Nanobody designs against a chagasin domain protein

Target, a proteinase inhibitor I42 chagasin domain-containing protein from Methylococcaceae: MRLSENDSGKTVEINASNELELILPGKSTTGYVWEVSSLDLNILELSETRFIASDKAIGAGGIEIIKLHPIATGKSKVKLIFHKPFEKNELPLKTFEVTVIIKETVMNK

Starting nanobody (VHH): EVQLVESGGGLVQAGESLRLSCAASGSKISHFTAGWYRQPPGKQREGVAAIASNDLTFYAESVKGRFAISKANAKNTVYLQMNSLRPEDTAVYYCKVRFLEDEYWGQGTQVTVSS

Predicted complex (target, then binder):
């Protein structure tokens, strides 16, 4: 299942065999990065993070991709913050959150 | 528990280079945002460089073009290459990693740059 920034605040349901991809706009030259701030590690694991630049120009934007892999059935809140890595006690510039319900794959007999 | 061990500090002349290493144990560095901070004599600790889990790098303005952060996930180690060192770079340098709400710090390594 693939989600974008506009999906923030939703509850989504996936099978334990599916991955969740978060595709969020990023700005590598601004000093901001998306980081996972809350995740139930009994339910989901962070499998990959990537940044894909849209252009090679100075100040180019791009896409941050965060992949989450289900490891058990259950419910996890997933929260991300868009912030500068060095700053302490600062409010993030943006946030993203979803509630993920992981169900077992139903098998046909 | 995550543990960080820094090495590579020392006394150098202005214009010389040093490479700091931060070896992590107890968890995989690839999941963390890792960084280097420094505390100059009589000043507050300040951020120097960071590398995110997606390999994006970030630098304090005072070190851009002179310092380079990198990581070797296979060695569970973060590096700081410090070139063109200046006396004002004199500080205790700390490695830090963060995952979710947890932060872990190394013990610090002294870097002294004489003029």
């Amino acid at each position: 299942m693939r989600l974008s920034e506009n999906d923030s605040g939703k509850t989504v349901e996936i099978n334990a065999s599916n991955e969740l991809e978060l595709i969020l706009p990023g700005k590598s030259t601004t000093g901001y990065v998306w980081e996972v701030s809350s995740l139930d590690l009994n339910i989901l694991e962070l499998s990959e993070t990537r940044f894909i630049a849209s252009d090679k120009a100075i100040g180019a934007g791009g896409i941050e991709i965060i992949k989450l892999h289900p490891i058990a059935t259950g419910k996890s809140k997933v929260k991300l913050i868009f912030h500068k890595p060095f700053e302490k006690n600062e409010l993030p510039l943006k946030t993203f959150e979803v509630t993920v319900i992981i169900k077992e794959t139903v098998m046909n007999k | 528990e995550v543990q960080l061990v820094e090495s590579g500090g020392g006394l150098v002349q202005a214009g010389e280079s040093l490479r700091l290493s931060c070896a992590a144990s107890g968890s995989k560095i690839s999941h963390f945002t890792a960084g280097w901070y420094r505390q100059p004599p009589g000043k507050q600790r300040e951020g120097v460089a960071a590398i995110a889990s997606n390999d994006l790098t970030f630098y304090a303005e005072s070190v851009k073009g002179r310092f380079a952060i990198s990581k070797a996930n296979a060695k569970n180690t973060v590096y700081l290459q410090m070139n063109s060192l200046r006396p004002e770079d004199t500080a205790v340098y700390y490695c830090k990693v963060r995952f979710l709400e947890d932060e872990y710090w190394g013990q610090g390594t002294q870097v002294t740059v004489s003029s």

The site covered target strands at Val33 to Ser38 and Leu46 to Phe51, along with nearby residues including Ser28, Leu41, Glu64, Pro85 and Phe86. The nanobody met it with all three CDRs and framework Tyr37. Residues are numbered sequentially along each chain, without an antibody scheme, and every mutation was in the nanobody. All structures and changes in binding were computed, and none was measured.

Design 1. Mutating histidine 31 to glycine in CDR1 gave a design that ranked worse than the start. His31 had only grazed target Leu46, and the variant could not be placed on the target with confidence. So light a contact did not explain the loss, though glycine may have made the loop more flexible.

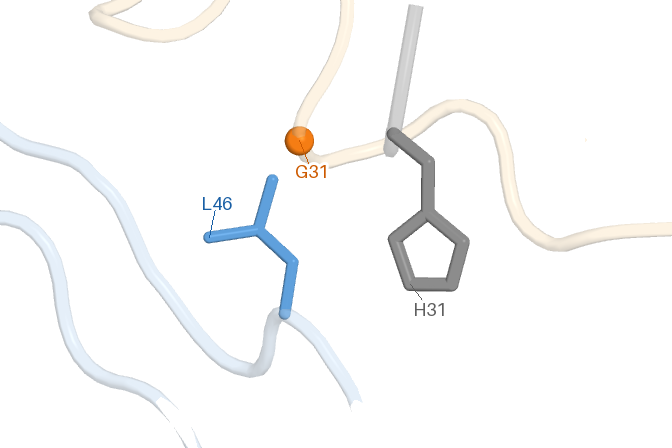
Histidine 31 to glycine near target Leu46, with the old side chain in gray, the new residue in orange and target residues in blue. Throughout, dashed lines are the polar contacts of just the one model drawn; the text follows the consensus of the predictions, so the two can differ.

Design 2. Tyrosine 59 to valine, at the end of CDR2, was computed to be strongly unfavorable. Tyr59 had made only marginal contact with target Phe86, and no reliable pose emerged with valine. The tyrosine may have mattered more for supporting the nanobody's own structure than for touching the target.

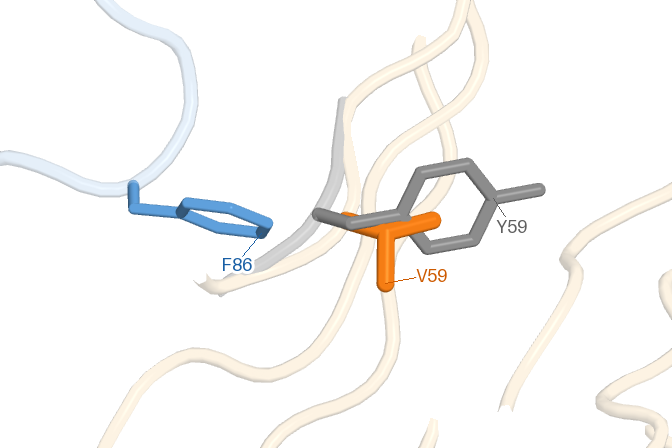
Tyrosine 59 to valine near target Phe86, with the variant overlaid on the earlier pose.

Design 3. Isoleucine 29 to leucine in CDR1, together with leucine 56 to isoleucine in CDR2, scored far below the start. Ile29 had no consistent target contact, while Leu56 had rested against target Ser28 and Phe51. The variant's placement was uncertain. Both mutations kept size and hydrophobicity and only moved a branch point, which suggested that shape mattered at one position or both.

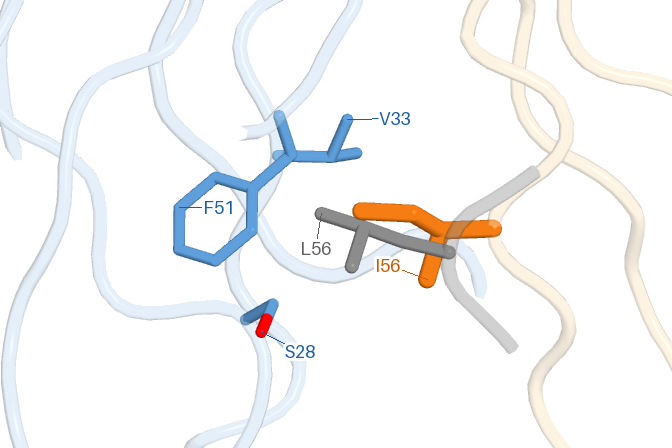
Leucine 56 to isoleucine among target Ser28, Val33 and Phe51.

Design 4. With tyrosine 59 changed to isoleucine, the nanobody was expected to be a weaker binder than the start. As with valine, no dependable pose was found, although the penalty was smaller. Both replacements branch next to the backbone and lack a ring, and the extra carbon of isoleucine may have filled a little more of the vacated space.

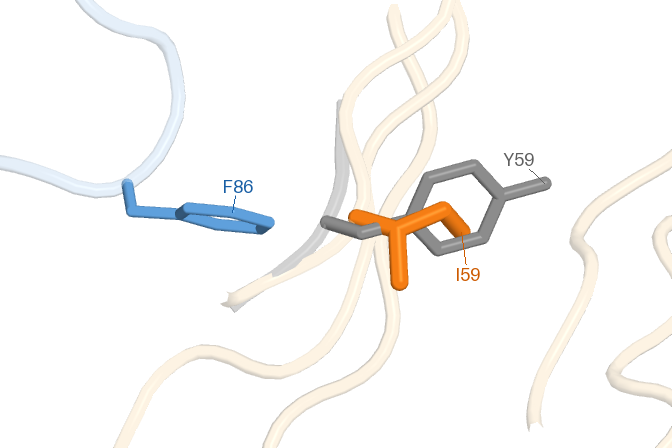
Tyrosine 59 to isoleucine near target Phe86, with the variant superimposed on the earlier pose.

Design 5. Phenylalanine 58 to asparagine in CDR2 ranked worse than the start. The ring had lain across target Gly31, Tyr32, Val33, Pro85 and Phe86, and the asparagine variant had no well-defined position on the target. A small polar amide was probably a poor cover for this broad, largely nonpolar patch.

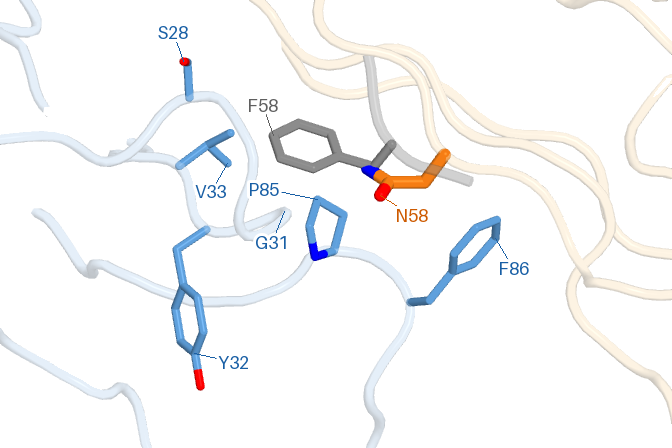
Phenylalanine 58 to asparagine beside target Gly31, Tyr32, Val33, Pro85 and Phe86.

Design 6. Leucine 56 to aspartate in CDR2 and leucine 100 to glutamate in CDR3 were jointly computed to be very unfavorable. Leu56 had touched target Ser28 and Phe51, and Leu100 had lain along target Val36, Ser37, Ser38 and Leu41. The resulting pose was unreliable. Burying a carboxylate on uncharged surface costs it its hydrating water, which could have applied at either position.

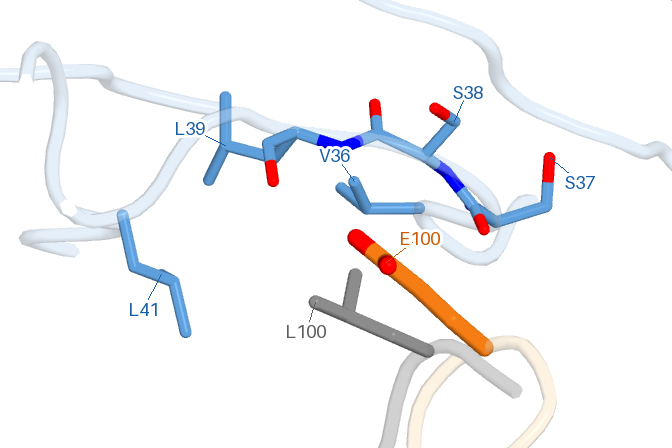
Leucine 100 to glutamate near target Val36 to Leu39 and Leu41, with the variant overlaid on the earlier pose.

Design 7. Glutamate 101 to tyrosine in CDR3 scored far below the start. Glu101 had just brushed target Ser37, and the variant could not be positioned with any certainty. The contacts offered little explanation, but a bulky ring in place of an acid may have disturbed the loop.

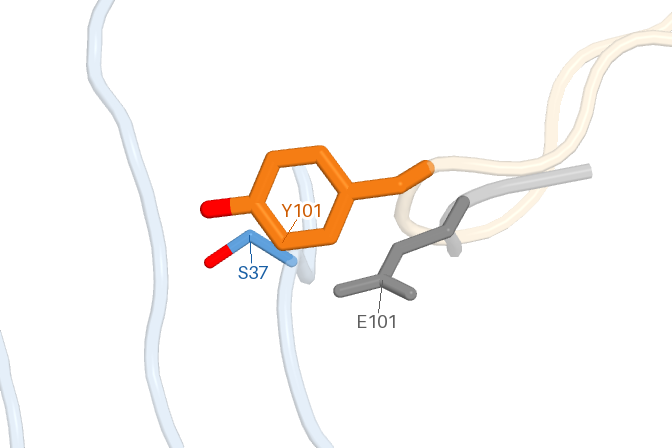
Glutamate 101 to tyrosine beside target Ser37.

Design 8. Threonine 33 to leucine in CDR1 was expected to make a stronger binder than the start. Thr33 had hydrogen-bonded to target Glu35, whereas Leu33 packed against target Pro85. Elsewhere, binder His31 gained a hydrogen bond to the backbone of target Leu46, binder Phe99 reached that same leucine, and binder Phe58 lost contact with target Phe86. Nonpolar packing on the proline, with these adjustments, apparently outweighed the lost hydrogen bond. This became the best design so far, and Leu33 was carried forward.

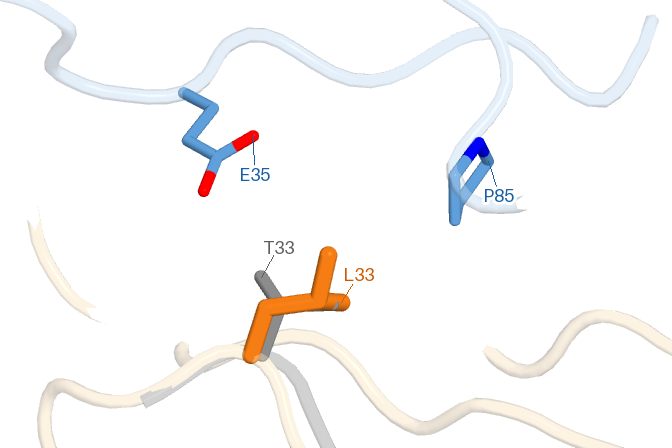
Threonine 33 to leucine near target Glu35 and Pro85.

Design 9. Alanine 52 to leucine in CDR2, combined with phenylalanine 99 to proline in CDR3, ranked far worse than design 8. Ala52 had lightly touched target Val33, and Phe99 had covered target Leu41 and Leu46. No trustworthy pose remained. Leucine may have crowded a tight spot, or proline may have given up hydrophobic contact and bent CDR3; the two effects could not be separated.

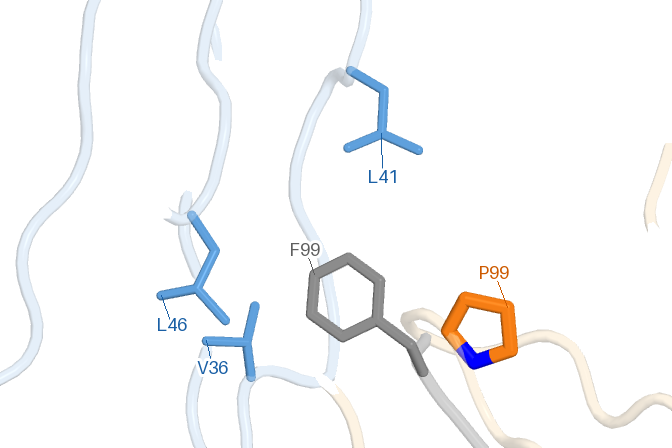
Phenylalanine 99 to proline near target Val36, Leu41 and Leu46.

Design 10. Alanine 50 to proline and aspartate 55 to glycine, both in CDR2, together scored above design 8. In that design Ala50 had touched target Phe86, while Pro50 met both Pro85 and Phe86. Position 55 made no lasting contact before or after. Binder His31 gained packing on target Glu48 and Thr49 and a hydrogen bond to Thr49, as binder Ser53 lost a hydrogen bond to that threonine and binder Asn54 let go of it. Proline plausibly suited the two target rings, and glycine may have eased the CDR2 turn, but neither was tested alone. Both were kept in the new best design so far.

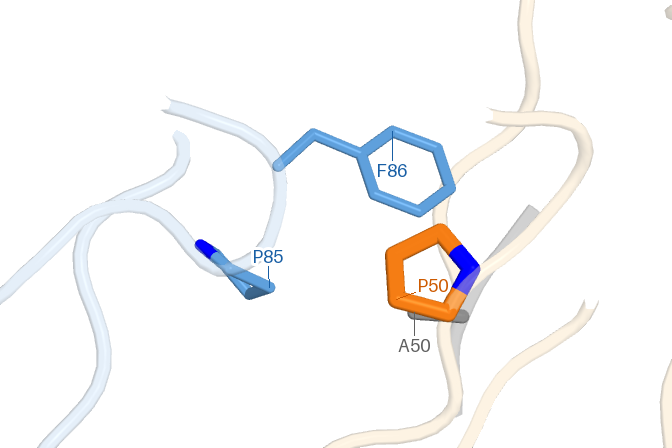
Alanine 50 to proline beside target Pro85 and Phe86.

Design 11. Phenylalanine 58 to tyrosine was computed to be highly unfavorable relative to design 10. The new hydroxyl allowed a hydrogen bond to the backbone of target Ser28, and the ring still touched target Gly31 and Val33, but contact with target Pro85 was lost. Taken with the asparagine result, this suggested that the position needed a wholly nonpolar ring that stayed against the proline.

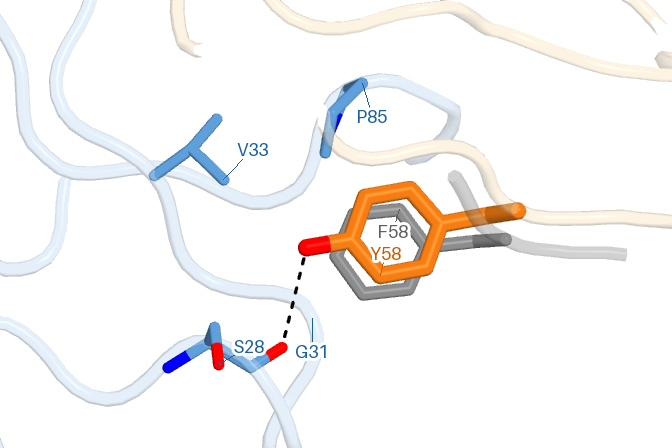
Phenylalanine 58 to tyrosine among target Ser28, Gly31, Val33 and Pro85.

Design 12. Shortening glutamate 101 to aspartate in CDR3 gave a design that ranked better than design 10. Both residues made the same backbone-to-backbone hydrogen bond with target Ser37, so the contacts did not account for the gain. Given the earlier tyrosine result, a compact acid may have suited the loop's shape. Asp101 was retained, making this the best design so far.

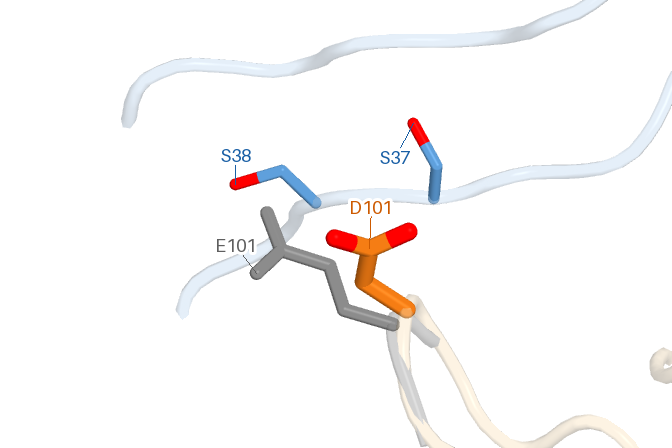
Glutamate 101 to aspartate beside target Ser37 and Ser38.

Design 13. Lysine 96 to arginine and leucine 100 to alanine, both in CDR3, were expected to make a much weaker binder than design 12. Lys96 had no regular target contact, while Leu100 had packed against target Ser37 and Ser38. The variant's pose was uncertain. Alanine was probably too short to preserve that packing, although arginine could also have upset the base of the loop.

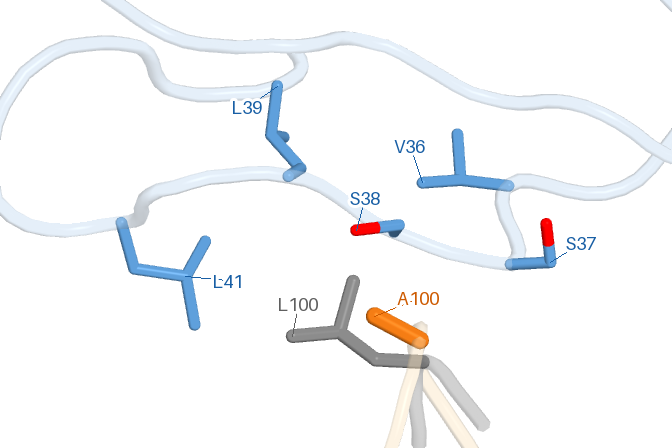
Leucine 100 to alanine near target Val36 to Leu39 and Leu41.

Design 14. Glycine 35 to tyrosine in CDR1 scored far below design 12. Gly35 had made no stable target contact, whereas Tyr35 packed on target Pro85 and Phe86 and hydrogen-bonded to the Pro85 backbone. Binder Ser53 and Asn54 recovered their contacts with target Thr49, but binder His31 lost its hold on Glu48 and Thr49. The added bulk seemed to unsettle the wider interface by more than its own contacts could repay.

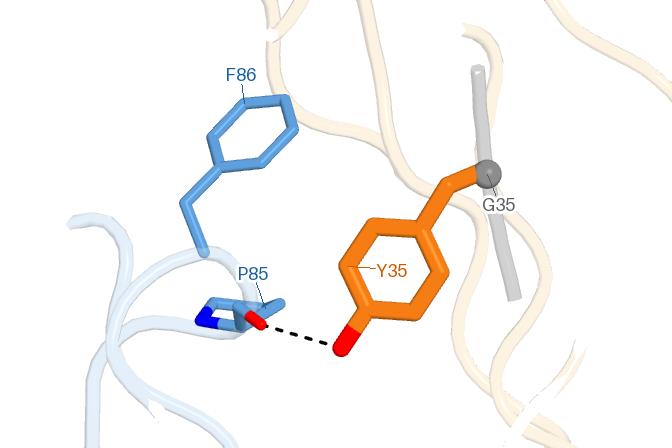
Glycine 35 to tyrosine beside target Pro85 and Phe86.

Design 15. Changing phenylalanine 32 to asparagine in CDR1 ranked far worse than design 12. Phe32 had packed against target Leu46, and Asn32 found no consistent partner. Binder His31 picked up target Ser47 but left Thr49, and binder Ser53 lost a hydrogen bond to the backbone of target Trp34. The ring probably both covered the leucine and held its neighbors in position.

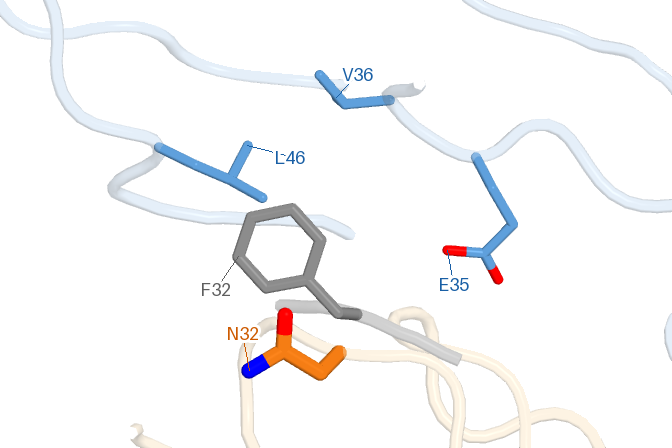
Phenylalanine 32 to asparagine near target Glu35, Val36 and Leu46.

Design 16. Asparagine 54 to leucine in CDR2 was computed to be far less favorable than design 12. Asn54 had lain against target Arg50 and Phe51 while hydrogen-bonding to target Glu64, and the variant could not be placed reliably. Leucine is similar in size but cannot donate that hydrogen bond, so it may have left the glutamate facing a nonpolar group.

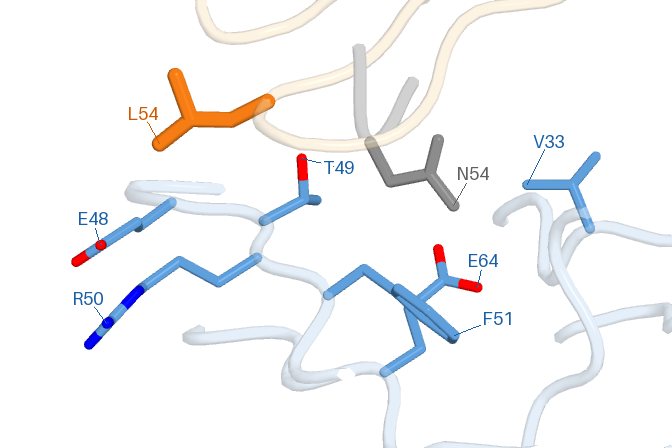
Asparagine 54 to leucine near target Thr49, Arg50, Phe51 and Glu64.

Design 17. Glycine 35 to methionine in CDR1 was expected to give a far weaker binder than design 12. Met35, like the glycine, made no persistent target contact, yet the nanobody shifted on the target and its His31 again lost target Glu48 and Thr49. That a flexible chain and an aromatic ring both had this effect suggested there was little room at position 35.

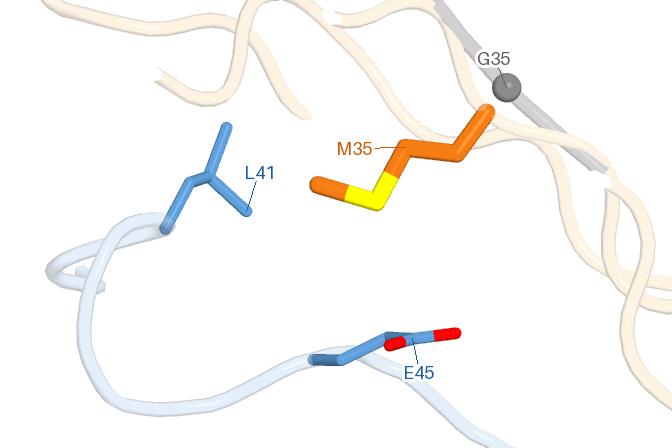
Glycine 35 to methionine with target Leu41 and Glu45, the old binder superimposed on the new pose.

Design 12 was the best overall. It carried threonine 33 to leucine, alanine 50 to proline, aspartate 55 to glycine and glutamate 101 to aspartate, and it ranked far better than the start, with moderate confidence in its predicted interface.

Final sequence: EVQLVESGGGLVQAGESLRLSCAASGSKISHFLAGWYRQPPGKQREGVAPIASNGLTFYAESVKGRFAISKANAKNTVYLQMNSLRPEDTAVYYCKVRFLDDEYWGQGTQVTVSS

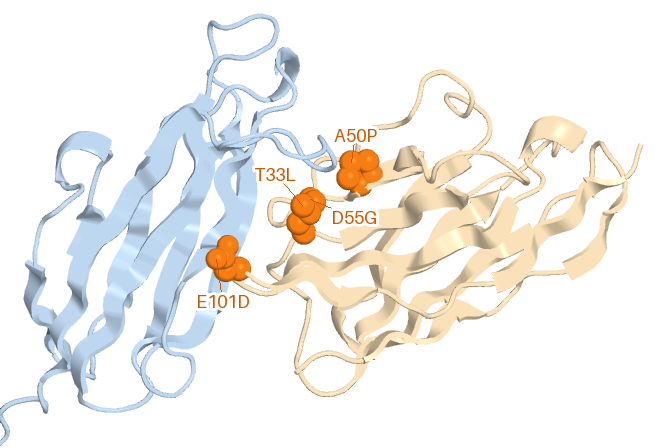
The final complex, with the target in pale blue, the binder in pale orange and side chains that differ from the start as orange spheres.

The predictions favored nonpolar cover for the target's Pro85 and Phe86 patch, supplied by binder Leu33, Tyr37, Pro50 and Phe58, with the last also reaching target Gly31 and Val33. They favored an aromatic ring at binder position 32 against target Leu46. Binder Leu56 on target Ser28 and Phe51, Phe99 on target Leu41, and Leu100 on target Ser37 and Ser38 completed the packing, although these were only ever changed in pairs with other mutations.

The favored polar contacts were binder His31 to target Thr49, binder Ser53 to target Trp34, Glu35 and Thr49, and the amide of binder Asn54 to target Glu64. A short acid was preferred at binder position 101, whose backbone paired with target Ser37. The predictions argued against bulk at binder positions 35 and 101, polar groups at 32 and 58, leucine at 54, glycine at 31, and valine or isoleucine in place of Tyr59. A new hydrogen bond did not guarantee a predicted gain when established contacts were lost with it.